The target was the putative pre-16S rRNA nuclease from the FCB group.

Target sequence: MKMNSPGRILGIDYGTKRVGIAVSDPMQIIAQGISTLPNDGTLLKRIGDIISQMSVKEVVIGKPLKLDGKSGESADAVSNFAQRLRNTFHLKVIEWDERFTSTIAHRTQVELGIKKKARRNKENIDKLASQIILQSYLDSPRNS

Starting minibinder sequence: NNESEDEEMERAIIRAMIRNIKRRLRKARRYLKKYPDDSDDGKYLRKMIKKFEKKLKKLKKELQ

Predicted starting complex, target first:
């Protein structure tokens, strides 16, 4: 184990059917989307395996936009899941407002869409969303 | 007009991306001081720094 690094942060894009997962490097500089998990009864075990295997020290979960989103239901679901993560893993869990990512995230998604040339792939979209959420958190001036 | 506003928005986004990359560089360089040059973490950080420096140069050119 490297003694001088703060450890990885796990980023989560929580959806009703699928959950996007990203992790940072151990020095918390770069986020990388790594998987999409089903949102079923195995979810917490799968997240726990990632936390253990990658030595995750903190979790960031995206909190959806309140005003123009589908409803407050999504934000409530995220808050409830964040509390389950805290109770289960005893890690710091930050609910990160996705509005902080909007300008840079929009351009990133457009650039990636242009390069990919059109195939819709929901797993890649979910992974990208979790990566954008986590990267925004890492880049925040408060986390330098 | 919309074209002038779009250009202003694009430049603001590029400036925000530059600020973020500068923060990443500062952090990577700070950690690099803590690791021997021949360590795996040191090698990883040097690769990261080169990648960020290249991106930073490209973004600054886009503002010119």
């Amino acid at each position: 184990m490297k003694m001088n690094s703060p450890g990885r942060i796990l980023g989560i894009d929580y959806g009703t059917k699928r959950v996007g997962i990203a992790v940072s490097d151990p020095m918390q500089i770069i986020a990388q989307g790594i998987s999409t998990l089903p949102n079923d009864g195995t979810l917490l075990k799968r997240i726990g395996d990632i936390i253990s295997q990658m030595s995750v020290k903190e979790v960031v979960i995206g909190k959806p936009l309140k005003l123009d989103g589908k409803s407050g239901e999504s934000a409530d679901a995220v808050s409830n899941f964040a509390q389950r993560l805290r109770n289960t893993f005893h890690l710091k869990v930050i609910e990160w407002d996705e509005r902080f990512t909007s300008t840079i995230a929009h351009r990133t998604q457009v650039e990636l869409g242009i390069k990919k040339k059109a195939r819709r792939n929901k797993e890649n979209i979910d992974k990208l969303a979790s990566q954008i959420i986590l990267q925004s958190y890492l880049d925040s001036p408060r986390n330098s | 007009n919309n074209e002038s506003e779009d250009e202003e928005m694009e430049r603001a986004i590029i400036r925000a991306m530059i600020r973020n990359i500068k923060r990443r560089l500062r952090k990577a360089r700070r950690y690099l001081k803590k690791y021997p040059d021949d360590s795996d973490d040191g090698k990883y950080l040097r690769k990261m720094i080169k990648k960020f420096e290249k991106k930073l140069k490209k973004l600054k050119k886009e503002l010119q």

All structures and binding outcomes described here are computed predictions, and none was measured in an assay.

## Design 1

I14T + R24Y + Y31Q, made in the starting binder, was strongly disfavored by the calculation. In that first baseline, R24 on helix 1 formed a salt bridge with target D139 and lay against target I29 and Q135. Y31 rested on target P6 and M27, while I14 only grazed target R107. The variant could not be placed reliably. Tyrosine cannot supply arginine's positive charge, so losing the salt bridge was one plausible cause.

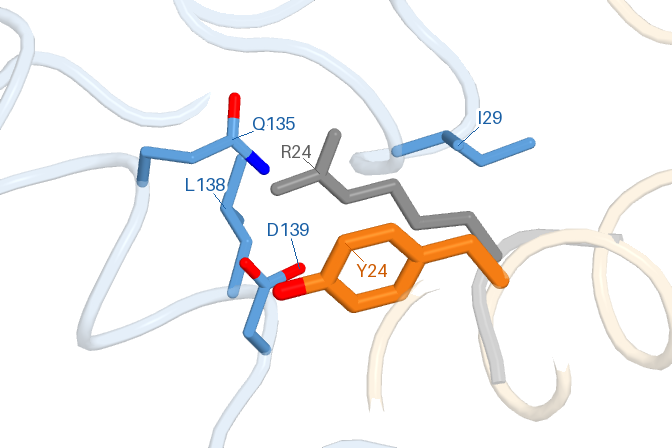
R24Y near target I29, Q135 and D139, with the variant laid onto the baseline pose, the old side chain gray, the new one orange and target residues blue. Throughout, dashed lines are the polar contacts of just the one model drawn; the text counts only contacts that most of the models share.

## Design 2

Predicted affinity decreased sharply with E10F + R23P + R24T + E62Y. Binder E10 and E62 had both paired with target R107, and R23 had touched target P141. The substitutions removed both acids as well as R24's charge, and no dependable pose emerged. Proline also lacks a backbone amide hydrogen, so it may have disrupted helix 1.

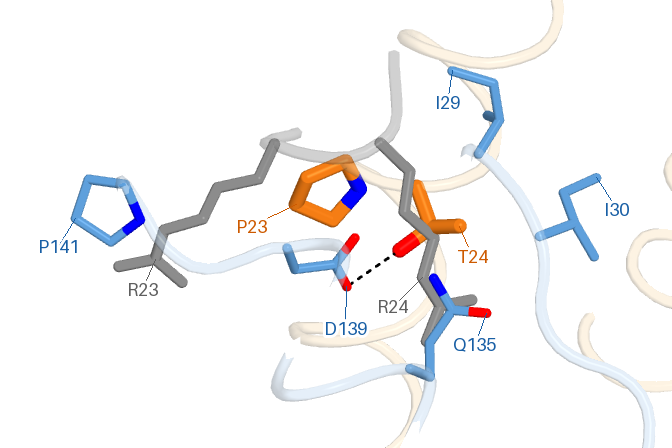
R24T and R23P with target I29, Q135, D139 and P141.

## Design 3

E10M + R23A + Y35F + L45K was heavily disfavored by the calculation. Binder L45, on helix 2, had made a nonpolar contact with target M27, and Y35, in the loop, had met target N4. The model found no convincing complex. Burying a charged lysine against methionine could have been costly, although the contacts of binder E10 and R23 were also at stake.

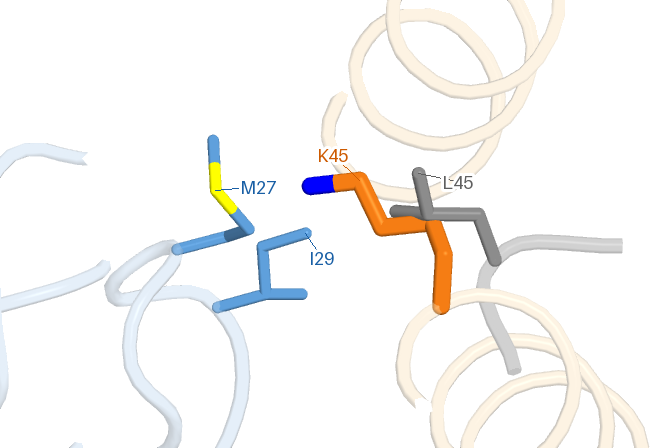
L45K beside target M27 and I29.

## Design 4

With R30N + L45Q + F52L, predicted affinity fell steeply. Binder R30 had hardly reached target S144, but L45 and F52 had covered a hydrophobic patch made of target M27, I29 and I30. The variant's position was uncertain. A polar glutamine and a leucine smaller than the original ring may together have left that patch poorly covered.

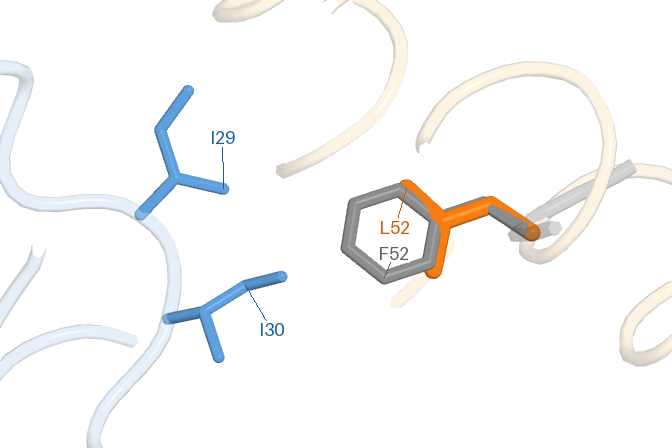
F52L near target I29 and I30, with the variant laid onto the baseline pose.

## Design 5

The calculation disfavored M17Y + Y35E + E62L. Binder M17 had leaned on target R107, E62 had formed a salt bridge with that arginine, and Y35 had touched target N4. None of the three replacements kept a stable contact with the target. The decrease probably reflected interactions given up without any new ones in return.

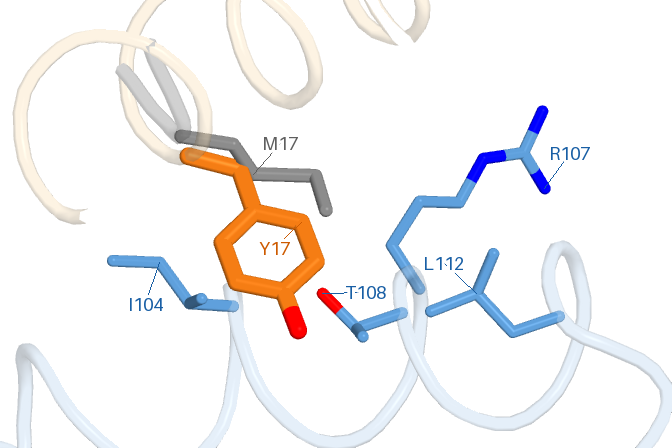
M17Y with target I104, R107, T108 and L112.

## Design 6

I14Y + Y35L + D41Y + E62T brought a large decrease in predicted affinity. Binder Y35 lost the ring that had met target N4, and E62 lost the charge that had paired with target R107. Bulky tyrosines replaced I14 and D41, which had made little or no contact. Without a reliable pose, crowding could not be distinguished from lost interactions.

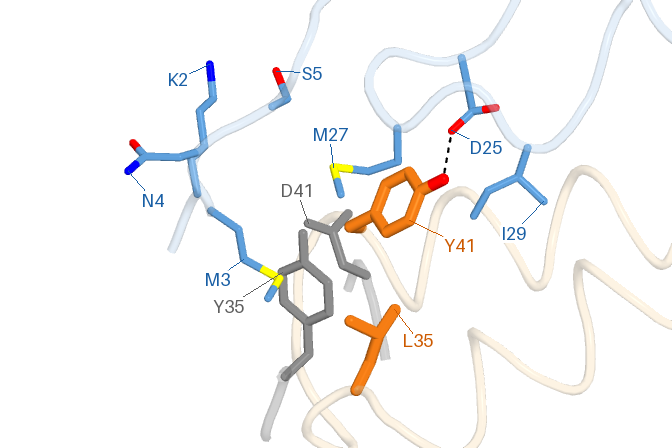
Y35L and D41Y near target M3, N4, D25 and M27.

## Design 7

N20H + R23M + K27I was strongly disfavored by the calculation. Binder K27 had hydrogen-bonded to the backbone of target Q28 and N143, which isoleucine's side chain cannot do, while N20 and R23 had touched target D139 and P141, respectively.

The binder adopted a different pose. Its H20 hydrogen-bonded to target Q131 and touched I132 and Q135, its M23 met target Q135, and its I27 met target Q135 and D139. These new contacts apparently did not make up for the original arrangement.

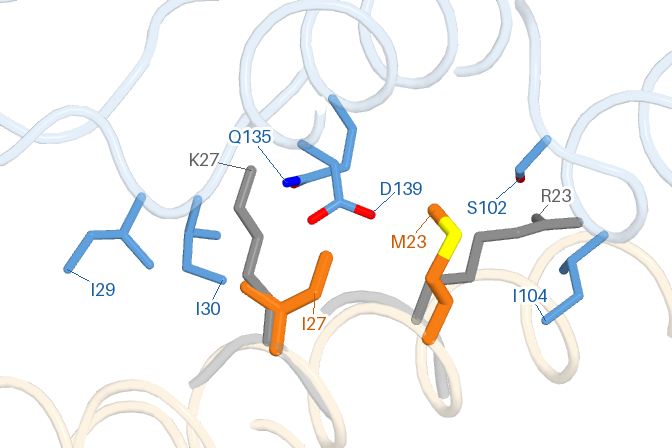
K27I and R23M near target Q135 and D139, with the old binder laid onto the new pose.

## Design 8

Predicted affinity increased with Y31R + Y35F + M48L. Binder R31 kept the tyrosine's contacts with target P6 and M27 and added a hydrogen bond to the M27 backbone. Arginine suits such a site because its nonpolar stem can lie against side chains while its tip donates hydrogen bonds. Binder F35 retained target N4 and also reached M27, and L48 preserved the contacts with target I29 and I30.

Elsewhere, binder K27 gained a hydrogen bond to the backbone of target L138 and a contact with S144, while R24 fitted more closely against target D139. A better fit around target M27 may explain the gain, though no single substitution could be credited. All three were carried into the new baseline.

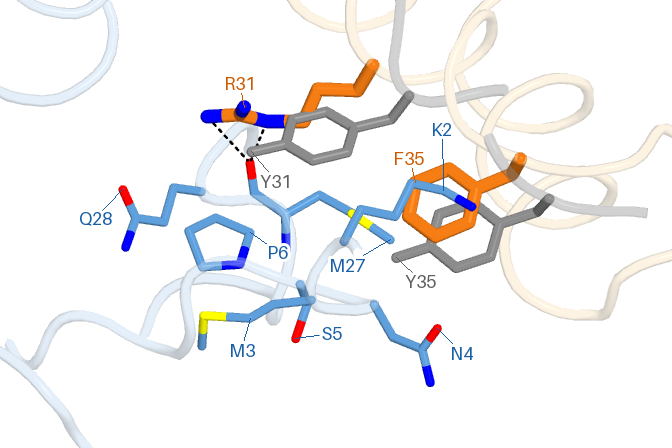
Y31R and Y35F around target N4, P6 and M27.

## Design 9

K27E + D41E + L48A lowered predicted affinity greatly. In the baseline, binder K27 donated hydrogen bonds to the backbone of target Q28, L138 and N143, D41 touched target M27, and L48 covered target I29 and I30. No trustworthy pose was found. Glutamate cannot donate those bonds, and alanine is probably too short to cover the isoleucines, so either loss could have mattered.

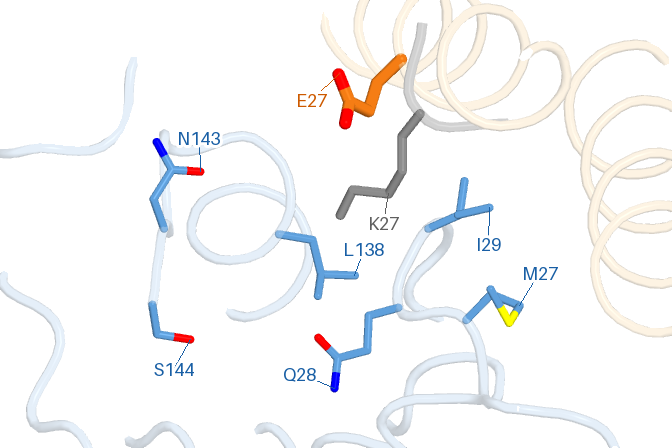
K27E with target Q28, L138, N143 and S144.

## Design 10

M17N + R30K + R31W left predicted affinity essentially unchanged. Binder N17 only brushed target R107, and K30 lost R30's hydrogen bond to the backbone of target S144. W31 gave up the hydrogen bond to target M27 but spread across target S5, P6 and M27.

Binder E10's salt bridge with target R107, Y44's hydrogen bond to target D25 and R24's close fit against target D139 also disappeared. The broad tryptophan ring may have compensated, or these interactions may have contributed little. The baseline was kept.

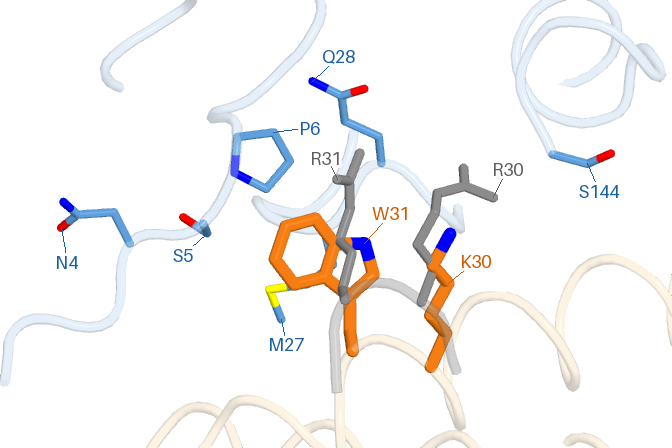
R31W and R30K near target S5, P6, M27 and S144.

## Design 11

The calculation strongly disfavored A28M + F52Y + K55H. Binder A28 and K55 had only skimmed target I29 and E111, respectively, whereas F52 had sat against target I29 and I30. The complex could not be modelled with confidence. A hydroxyl on the ring, or a long methionine in place of alanine, might have fitted poorly beside the isoleucines.

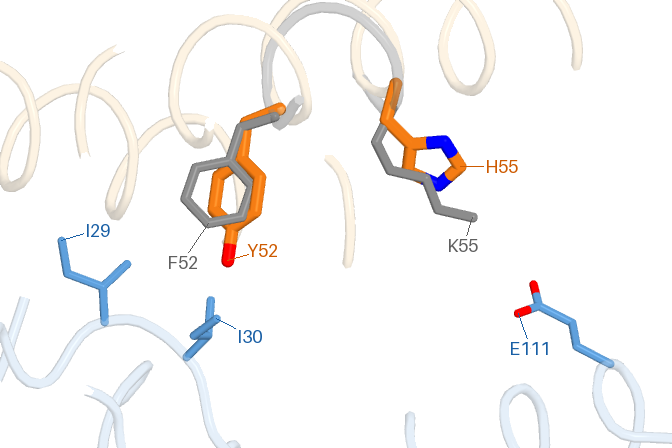
F52Y and K55H near target I29, I30 and E111, with the variant laid onto the baseline pose.

## Design 12

A steep drop in predicted affinity followed E10D + I13M + R24S. The changes at binder positions 10 and 13 were chemically mild, shortening the acid paired with target R107 and reshaping the side chain against target T103 and R107. Serine, however, had neither the charge nor the reach that R24 used at target D139, I29 and Q135. That made it a likely contributor, although no reliable pose was available to check.

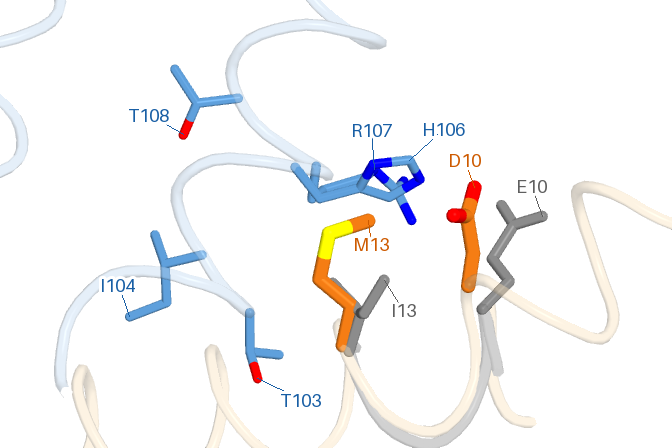
I13M and E10D near target T103 and R107, with the variant laid onto the baseline pose.

## Design 13

I13R + N20H + R31V + E62Y was disfavored by a wide margin in the calculation. Binder I13 had touched target R107, so an arginine there risked repulsion, just as E62Y removed an acid that had paired with R107. Binder N20 had met target D139, and valine was probably too short to span target P6 and M27 as R31 had. The variant's placement remained unresolved.

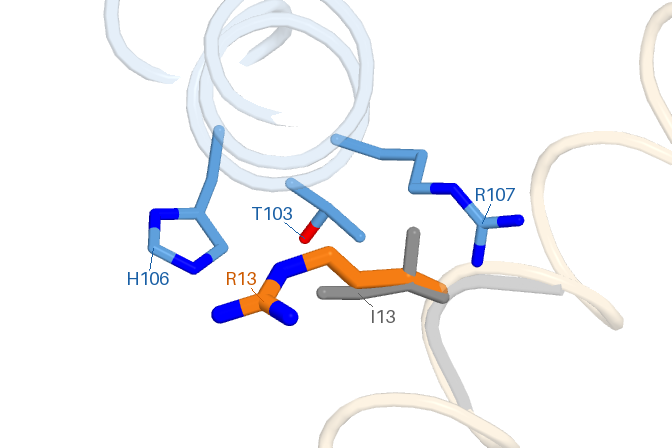
I13R near target T103, H106 and R107, with the variant laid onto the baseline pose.

## Design 14

For E10Y + R23Q + L45F + K55R, predicted affinity decreased markedly. Binder E10 lost the charge facing target R107, R23 was shortened beside target P141 and S144, and L45 became bulkier against target M27. K55 had scarcely reached target E111. No credible pose resulted, and the earlier contacts did not single out a cause.

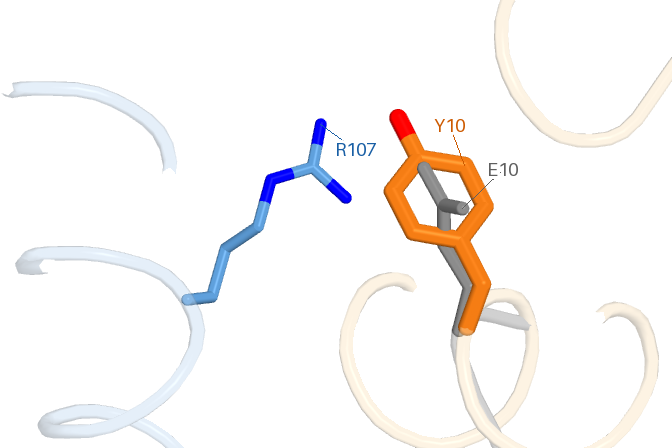
E10Y beside target R107, with the variant laid onto the baseline pose.

## Design 15

R31Q + F35W + D41S + L45I was disfavored by the calculation. Binder Q31 touched target M27 and I29 but lost P6 and the backbone hydrogen bond, while W35 exchanged target N4 for M3 and kept M27. Binder S41 and I45 both stayed against target M27. Binder A28 gained contact with target I29, and Y44 lost its hydrogen bond to target D25.

Design 10 had lost both hydrogen bonds without a penalty, so they were unlikely to be the whole explanation. Poorer coverage of target N4 and P6 may have contributed.

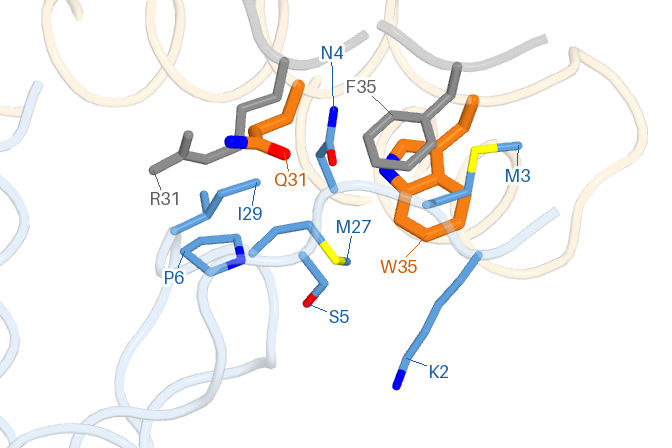
F35W and R31Q around target M3, N4, P6 and M27.

## Design 16

Predicted affinity was far lower with I13Y + R23H + R24E + K27F. Binder I13 and R23 had contacted target R107 and P141, respectively, and both were replaced by rings. R24E put a negative charge where arginine had paired with target D139, and K27F removed the donor for the target's backbone hydrogen bonds. The model gave no dependable pose, consistent with losing two polar anchors together.

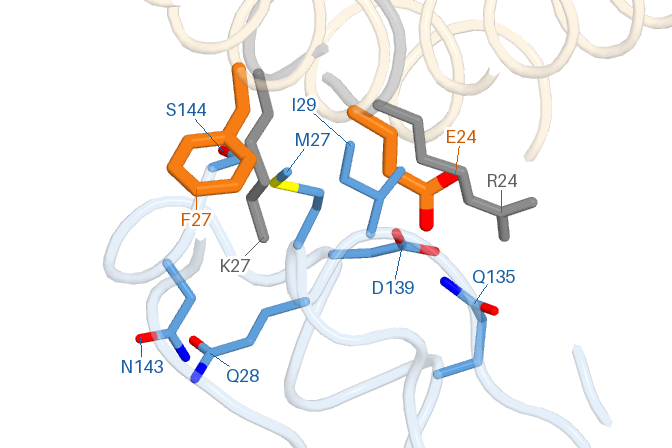
K27F and R24E near target Q28, D139 and N143, with the variant laid onto the baseline pose.

## Design 17

I14T + A16G + N20D + L56I was favored by the calculation. Binder N20 had touched target D139, whereas D20 formed a salt bridge with target R107. Binder G16 just brushed that arginine, and neither T14 nor I56 made a lasting target contact.

Binder E10 lost its salt bridge with target R107, I13 left target T103 and R107, and R19 came close to R107's like charge. The new ion pair may have outweighed these costs, but N20D was never tested alone. All four substitutions were carried forward.

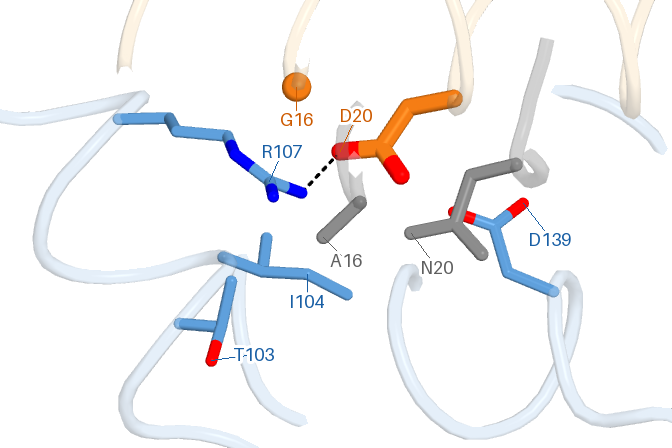
N20D and A16G with target T103, I104, R107 and D139.

## What the predictions favor

Design 17 was the best overall, with a confidently modelled interface. It differed from the starting binder by I14T + A16G + N20D + Y31R + Y35F + M48L + L56I.

Final sequence: NNESEDEEMERAITRGMIRDIKRRLRKARRRLKKFPDDSDDGKYLRKLIKKFEKKIKKLKKELQ

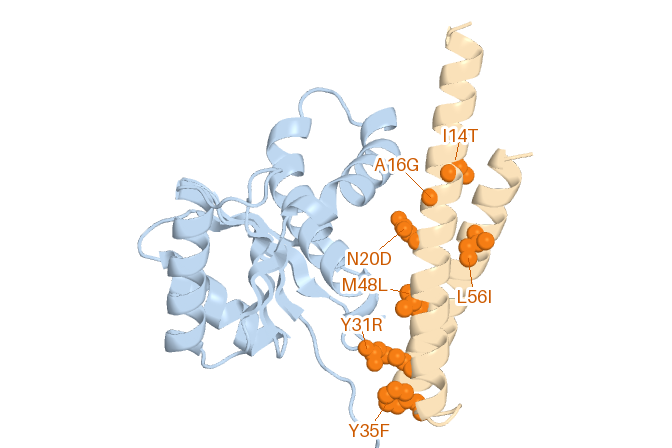
The final complex, with the target pale blue, the binder pale orange and side chains that differ from the start shown as orange spheres.

The predictions favored two long, positive side chains on binder helix 1: R24 to pair with target D139, and K27 to hydrogen-bond to the backbone of target Q28, L138 and N143. They also favored an acid facing target R107, finally supplied by binder D20. Binder I13 and M17 ended up against target H106/V110 and E111, respectively, and R23 against target D139.

Target M27, I29 and I30 were best served by nonpolar cover from binder F35, L45, L48 and F52, with Y44 also hydrogen-bonding to target D25. Binder position 31 suited a large side chain, with arginine in the favored designs and tryptophan tolerated.

The changes to avoid were removing the charge at binder position 24 or 27, and putting polar or very small residues against the hydrophobic patch. Every design that replaced binder I13, R23, L45 or F52 was also disfavored. Because substitutions always came in groups, these preferences remain inferences from the predictions.